# Mutations at a nanobody interface with ribosomal RNA large subunit methyltransferase H

The site on ribosomal RNA large subunit methyltransferase H from the Patescibacteria group poses a mixed chemical problem. Aromatic and aliphatic side chains lie beside charged residues and exposed backbone, so a binder must cover nonpolar surface while leaving polar groups with a partner or access to water.

Target sequence: MLDVTILAVGKIKEKYFAEAISEYAKRLKPYASLKFVELGSIAFKEFSREKAKNDEGKKITSYLDRNGDKYAIILDERGINFSSQKFSKYLQELNKPIVFVVGGAVGLSKEVLERADYIMTLSSFTLPHELARLVLVEQIYRAVAIASNKTYHY

Starting nanobody (VHH) sequence: EVQLVESGGGLVQPGGSLRLSCAASGFKVSLHGMSWVRQAPGKGLEWIGRIEPNEDTYYNPSLKSLVTISRDNSKNTLYLQMNSLRAEDTATYYCARVRPPYGDDYSDLDAIEYWGQGTTVTVSS

The predicted pose of the binder on its target:
């Protein structure tokens, strides 16, 4: 049974994203223990962006240090891209709890990137953080569906 | 504990081929970036190439036509196939586990987390 935490900066504001994420989380229940952890974002003007990034980064690395038994996969647009088939195979080969890290509007600090066990991207396109969360949950569901050789049905 | 043990080195004639193996323990080769690096006598380290968990491979452009990196996940083993060997390919060859690449920095020797023990290849008539 897959054990996944999605660690994200900021809350989901739009109801349509929350509802879509909830639907895929529901579909994942037979295959995975899925937990969402939301860290507070820092409101800022442009010239305080670096400070917000570093402060958010410390919250992330503090969580990862307290949860050192988890395999940390950082989502960043410059990370390695996987096909859905290879992502499914990768997740199946991980035999330990996983934490996916999704940054906020200011992006991820160097400290977070250096703490990663792996760095991957969902797309060469830049995605808003709420959409990135939805895509991530959908791709995790797709990965377990591939592993189970199932058709979509309920 | 992470361990990397290379094998398959030895004496080979110019024009010959060799396949080097790297047996890994303490981790799964399928979950990490893995690299080959060599050091010719009296020379610095030269990056050969790497393979990532998604199975993409990246090579030093000067060696690309001569080498192929592969792995066998069931044996937890990384391979380097070398063809058309020349005297200048005489070196100690190392496998290594590397941190994830960022911004297409695949050749960064500073990203090496763990080194193998090395295996020596001598290309001589």
């Amino acid at each position: 049974m897959l054990d996944v935490t999605i660690l994200a900066v900021g809350k989901i504001k739009e109801k349509y994203f929350a509802e879509a994420i909830s639907e895929y989380a529901k579909r994942l229940k037979p295959y995975a223990s899925l937990k969402f952890v939301e860290l507070g974002s820092i409101a800022f003007k442009e010239f305080s962006r670096e400070k917000a990034k570093n402060d958010e980064g410390k919250k992330i690395t503090s969580y990862l240090d307290r949860n050192g038994d988890k395999y940390a996969i950082i989502l960043d647009e410059r990370g390695i891209n996987f096909s859905s088939q290879k992502f499914s195979k990768y997740l199946q080969e991980l035999n330990k709890p996983i934490v996916f890290v999704v940054g906020g509007a200011v992006g991820l600090s160097k400290e977070v990137l250096e703490r990663a066990d792996y760095i991957m991207t969902l797309s060469s396109f830049t995605l808003p953080h709420e959409l990135a969360r939805l895509v991530l949950v959908e791709q995790i569901y797709r990965a377990v569906a591939i592993a189970s050789n199932k058709t979509y049905h309920y | 504990e992470v361990q990397l043990v290379e094998s398959g080195g030895g004496l080979v004639q110019p024009g010959g081929s060799l396949r080097l193996s790297c047996a890994a323990s303490g981790f799964k080769v399928s979950l990490h970036g893995m690299s080959w690096v060599r050091q010719a006598p009296g020379k610095g380290l030269e990056w050969i190439g790497r393979i990532e968990p998604n199975e993409d491979t990246y090579y030093n452009p000067s060696l690309k036509s001569l080498v192929t990196i592969s792995r066998d996940n069931s044996k937890n083993t990384l391979y380097l196939q070398m063809n058309s060997l020349r005297a200048e390919d005489t070196a100690t060859y190392y496998c290594a586990r590397v941190r994830p690449p960022y911004g297409d920095d695949y050749s960064d020797l500073d990203a090496i987390e763990y080194w193998g023990q090395g295996t020596t290849v001598t290309v001589s008539s």

Every structure here is modelled, and every binding outcome is predicted from those models rather than measured. Numbering is sequential along each chain and follows no antibody scheme. Each candidate is made from, and compared with, the parent sequence, meaning the best binder so far.

## Pro53 to Ala

In the Pro53 to Ala variant, the binder's predicted hold on the target is essentially unchanged. Pro53, in CDR2, rests against target Phe82, Tyr90 and Tyr118. Alanine keeps the tyrosines but loses Phe82, while binder Leu31 loses its backbone hydrogen bond to target Tyr71 and binder Tyr102 no longer touches target Arg78. The proline ring appears dispensable, but the starting design remains the parent sequence.

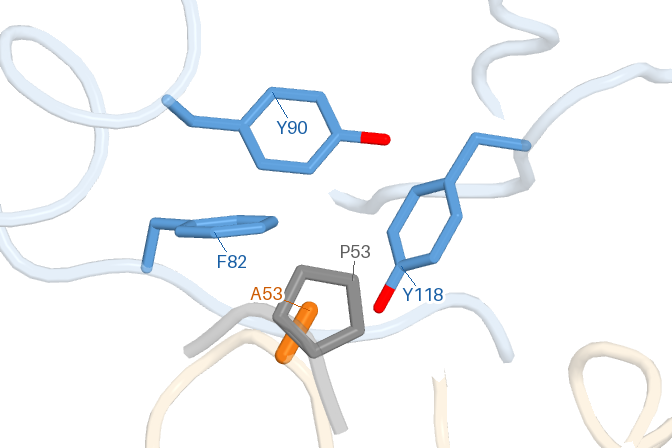
Pro53 to Ala, with the old side chain in gray, the new one in orange, and target Phe82, Tyr90 and Tyr118 in blue. Here and below, any dashes link polar atoms that lie close in one sampled model; the description keeps to bonds found in a majority of the models.

## Leu31 to Phe

The binder is changed by Leu31 to Phe, and a large impairment of predicted binding follows. This CDR1 leucine lies against Tyr90, Glu93 and Leu94 on a target helix, and its backbone hydrogen-bonds to target Tyr71. The candidate cannot be placed reliably and is dropped. Since both side chains are hydrophobic, the ring's size or shape is the likely difficulty.

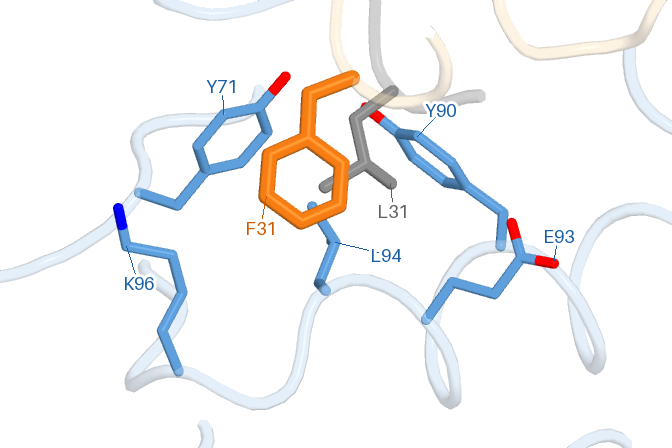
Leu31 to Phe beside target Tyr71, Tyr90, Glu93 and Leu94.

## Tyr106 to Phe

Under Tyr106 to Phe, the computed affinity stays about level. Either ring at this CDR3 position touches target Ile80, suggesting that the hydroxyl contributes little. The parent sequence keeps tyrosine.

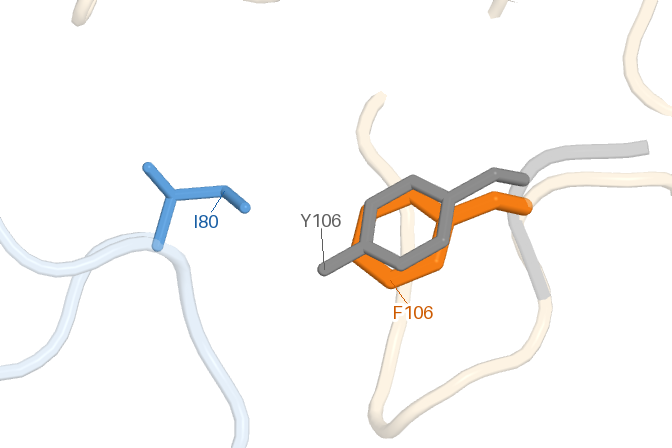
Tyr106 to Phe beside target Ile80.

## Ser30 to Tyr

In the Ser30 to Tyr variant, the modelled hold on the target is weaker. The CDR1 serine hydrogen-bonds to target Glu93, and tyrosine puts its hydroxyl much farther out on a rigid ring. That geometry may suit the helix surface poorly, although no dependable model shows where the ring goes. Serine is retained.

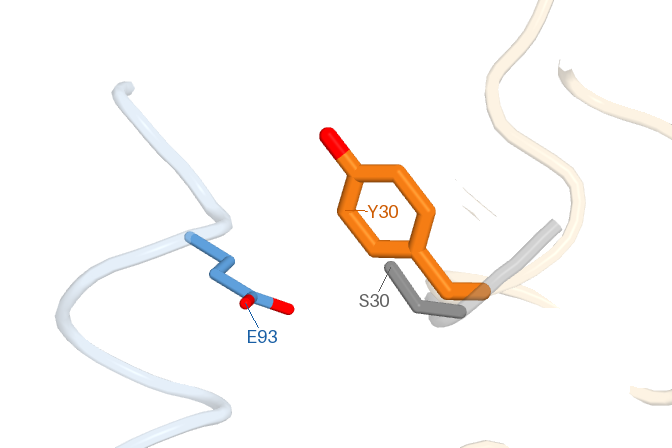
Ser30 to Tyr beside target Glu93.

## Glu52 to Leu and Tyr106 to Val

The binder receives Glu52 to Leu and Tyr106 to Val, and predicted binding is severely impaired. Both original residues touch target Ile80, and Glu52, in CDR2, also hydrogen-bonds to target Tyr118. Leucine cannot form that bond, and valine has less reach than tyrosine. Either could matter, but the candidate's placement is uncertain, and neither mutation is kept.

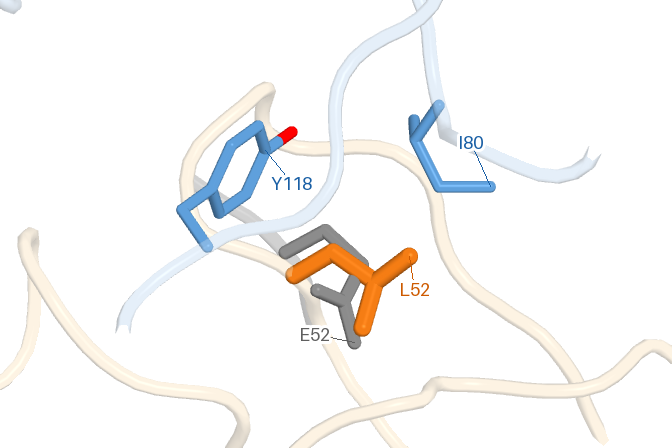
Glu52 to Leu beside target Ile80 and Tyr118.

## His32 to Lys

Under His32 to Lys, the predicted affinity moves upward. The CDR1 histidine has no persistent partner, whereas lysine hydrogen-bonds to the backbone of target Asp117. The backbone of binder Leu31 also gains a hydrogen bond to target Tyr90. Lysine's long, flexible chain probably delivers a donor where histidine cannot, and this candidate becomes the parent sequence.

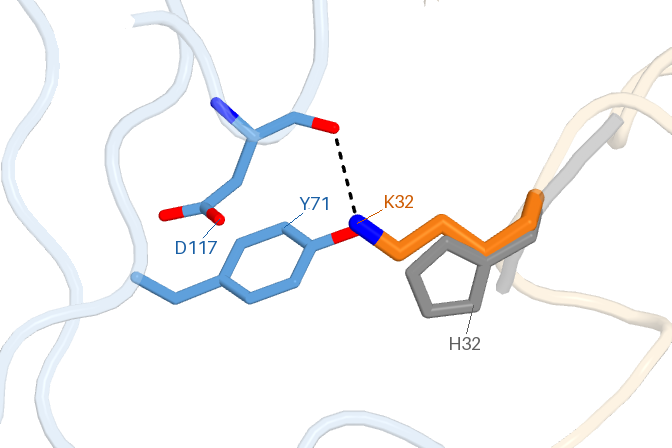
His32 to Lys beside target Tyr71 and Asp117.

## Glu52 to Phe and Pro100 to Lys

With Glu52 to Phe and Pro100 to Lys, the binder's expected hold is far weaker. Phenylalanine cannot reproduce the glutamate's hydrogen bond to target Tyr118. Pro100, in CDR3, sits against target Tyr118 and Ile119, where lysine would bring charge to a largely nonpolar contact and might loosen the loop. No reliable complex emerges to distinguish these explanations, and the pair is discarded.

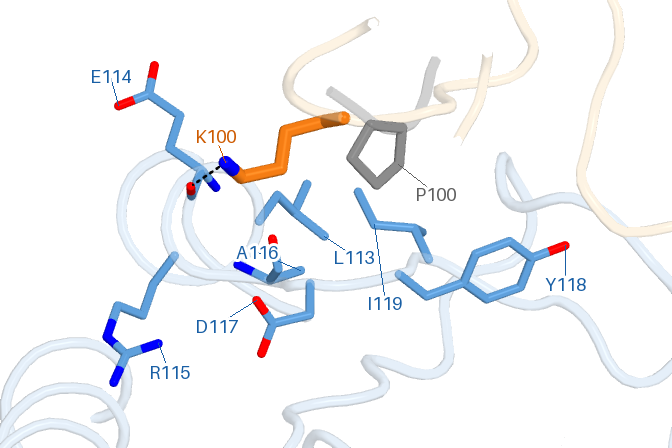
Pro100 to Lys beside the target stretch from Leu113 to Ile119.

## Ser30 to Arg and Leu31 to His

The binder is changed by Ser30 to Arg and Leu31 to His. What follows is a large loss of computed binding. In the parent sequence, serine bonds to target Glu93 and leucine covers target Tyr90, Glu93 and Leu94. The new contacts are unresolved, but polar histidine may replace leucine poorly, and arginine may add unwelcome bulk. The parent sequence stands.

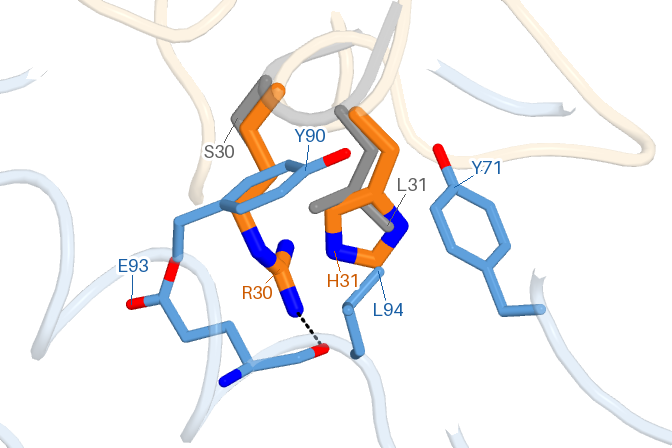
Ser30 to Arg and Leu31 to His beside target Tyr71, Tyr90, Glu93 and Leu94.

## Asn54 to Tyr

Under Asn54 to Tyr, the modelled affinity falls steeply. This CDR2 asparagine fits against target Ile80 and Phe82, hydrogen-bonds to the backbone of target Asn81, and bonds through its own backbone to target Lys86. A large ring probably cannot preserve the arrangement around the compact amide. The candidate has no well-defined bound position and is set aside.

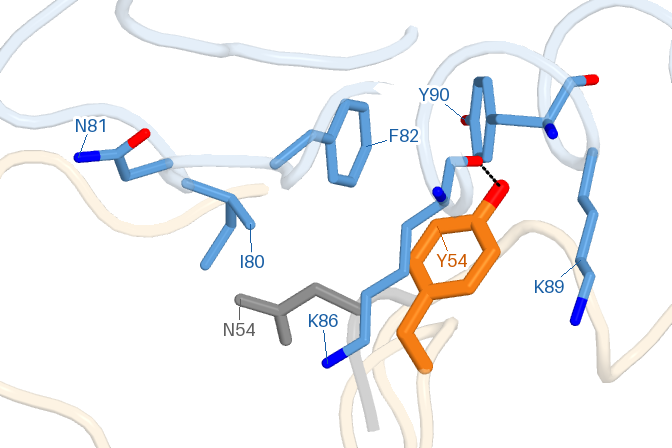
Asn54 to Tyr with target residues including Ile80, Asn81, Phe82 and Lys86.

## Lys32 to His and Thr57 to Ile

In the variant carrying Lys32 to His and Thr57 to Ile, the predicted hold is weaker. The bond to the target Asp117 backbone disappears, as does that between binder Leu31 and target Tyr90, although binder Gly103 gains a backbone-to-backbone hydrogen bond with target Arg78. Position 57, in CDR2, makes no lasting contact with either side chain. Given the earlier result for lysine alone, its removal is the likelier cause. Lys32 and Thr57 stay.

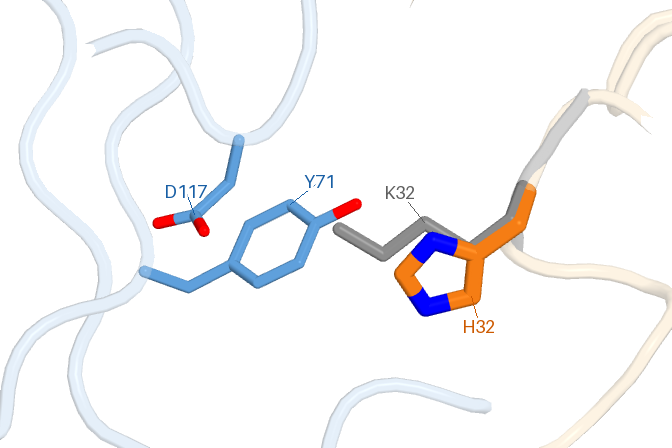
Lys32 to His beside target Tyr71 and Asp117.

## Pro53 to Leu and Tyr102 to Phe

The binder takes on Pro53 to Leu and Tyr102 to Phe, and expected binding is greatly impaired. Leucine may crowd target Phe82, Tyr90 and Tyr118, which meet the compact proline. In CDR3, Tyr102 touches target Leu113, a contact that phenylalanine could in principle keep. Crowding is therefore plausible, but the complex is uncertain and neither mutation is tested alone. Both are dropped.

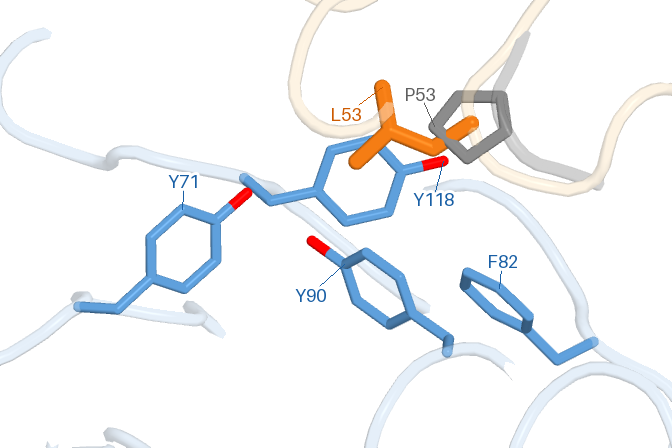
Pro53 to Leu beside target Tyr71, Phe82, Tyr90 and Tyr118.

## Ser30 to Met and Pro53 to Ala

Under Ser30 to Met and Pro53 to Ala, the computed affinity rises. Methionine exchanges serine's hydrogen bond for packing against target Lys89 and Glu93, whose side chains offer nonpolar stems. Alanine retains target Phe82, Tyr90 and Tyr118 and adds a backbone hydrogen bond to Tyr118, possibly through the amide hydrogen that proline lacks. Binder Tyr106 loses contact with target Ile80.

Alanine alone is about neutral in the starting design, so the gain may depend on methionine or on the changed background. Both mutations enter the parent sequence.

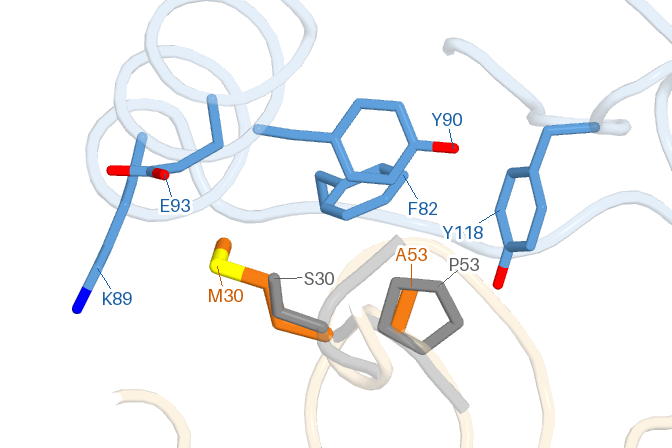
Ser30 to Met and Pro53 to Ala beside target Phe82, Lys89, Tyr90, Glu93 and Tyr118.

## Leu31 to Phe and Ala53 to Lys

In the variant with Leu31 to Phe and Ala53 to Lys, the modelled hold is much weaker. Leucine in the parent sequence touches target Tyr90 and Leu94, and phenylalanine here is already unfavorable on its own. Lysine would also put a long, charged chain among the aromatic rings around alanine, though its share of the loss is unknown. The candidate yields no trustworthy placement and is rejected.

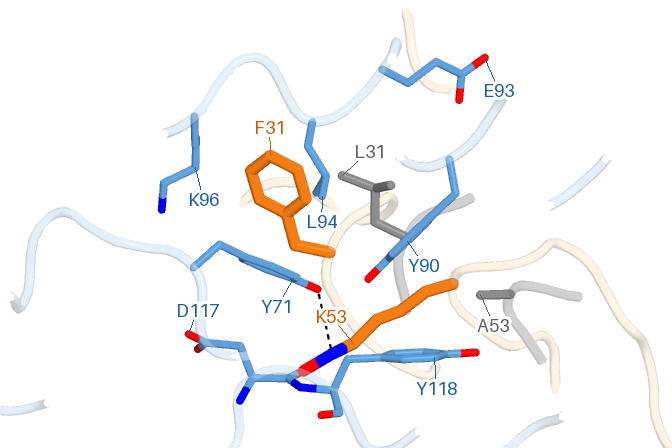
Leu31 to Phe and Ala53 to Lys with target residues including Tyr90, Leu94, Asp117 and Tyr118.

## Met30 to Tyr and Ala53 to Val

The binder is changed by Met30 to Tyr and Ala53 to Val, and a large predicted impairment follows. A rigid ring may not follow target Lys89 and Glu93 as methionine does, and branched valine may be too wide beside target Phe82, Tyr90 and Tyr118. With the bound geometry unresolved, both explanations remain inferences. Neither mutation is carried forward.

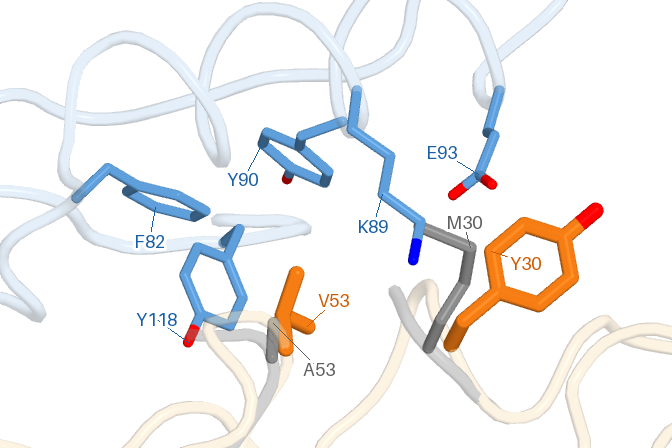
Met30 to Tyr and Ala53 to Val beside target Phe82, Lys89, Tyr90, Glu93 and Tyr118.

## Pro101 to Leu and Glu113 to Gln

Under Pro101 to Leu and Glu113 to Gln, both in CDR3, the predicted affinity moves upward. Leucine touches target Ile80 as proline does, and binder position 113 has no stable contact before or after, so the direct contacts do not explain the gain. Elsewhere, binder Leu31 gains packing with target Glu93, binder Tyr102 reaches target Ile119, and binder Gly103 forms a backbone-to-backbone hydrogen bond with target Arg78. The loop may settle differently, or the loss of a negative charge may help. Both mutations are kept.

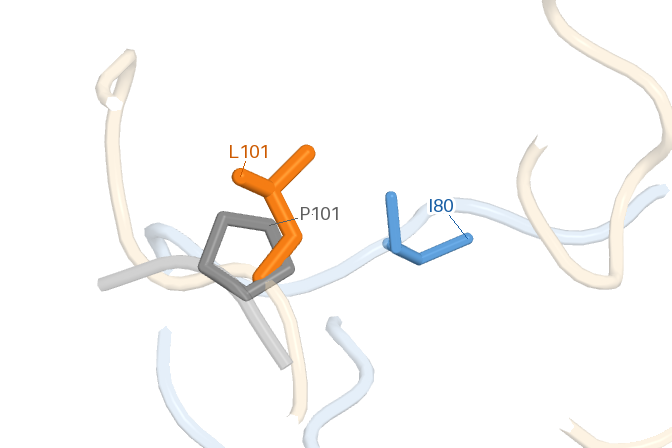
Pro101 to Leu beside target Ile80.

## The resulting design and the site's preferences

The best design combines Ser30 to Met, His32 to Lys, Pro53 to Ala, Pro101 to Leu and Glu113 to Gln. It is predicted to bind far better than the starting nanobody, and its interface is modelled with confidence.

Final sequence: EVQLVESGGGLVQPGGSLRLSCAASGFKVMLKGMSWVRQAPGKGLEWIGRIEANEDTYYNPSLKSLVTISRDNSKNTLYLQMNSLRAEDTATYYCARVRPLYGDDYSDLDAIQYWGQGTTVTVSS

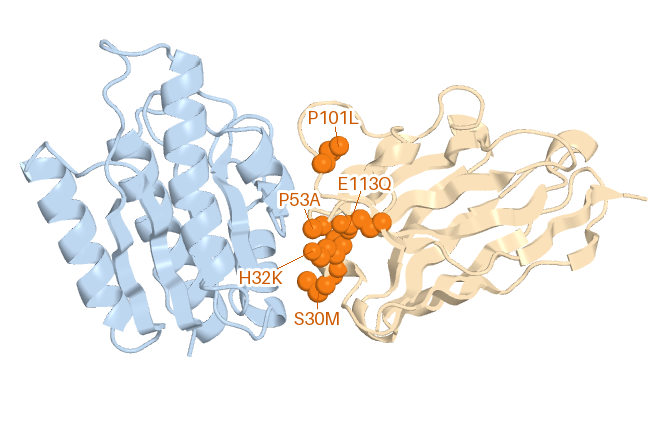
The final complex, with the target in pale blue, the binder in pale orange, and side chains that differ from the start as orange spheres.

In CDR1, the predictions favor flexible Met30 and aliphatic Leu31 against the target helix, and a long donor, Lys32, reaching the target Asp117 backbone. In CDR2, they favor a small residue at position 53, flanked by the hydrogen-bonding Glu52 and Asn54. In CDR3, Pro100, Leu101 and Tyr102 cover nonpolar surface that includes target Ile80 and Ile119, while Gly103 pairs with the target backbone. Binder Lys28 and Glu55 form salt bridges with target Glu93 and Lys86, respectively, although their importance is untested.

The clearest choices to avoid are tyrosine at binder position 30 or 54 and phenylalanine at 31. Paired mutations argue more tentatively against enlarging position 53, making 52 hydrophobic, or placing polar or charged side chains at 31 or 100. Overall, the predictions favor compact or flexible packing groups that preserve the hydrogen bonds around them.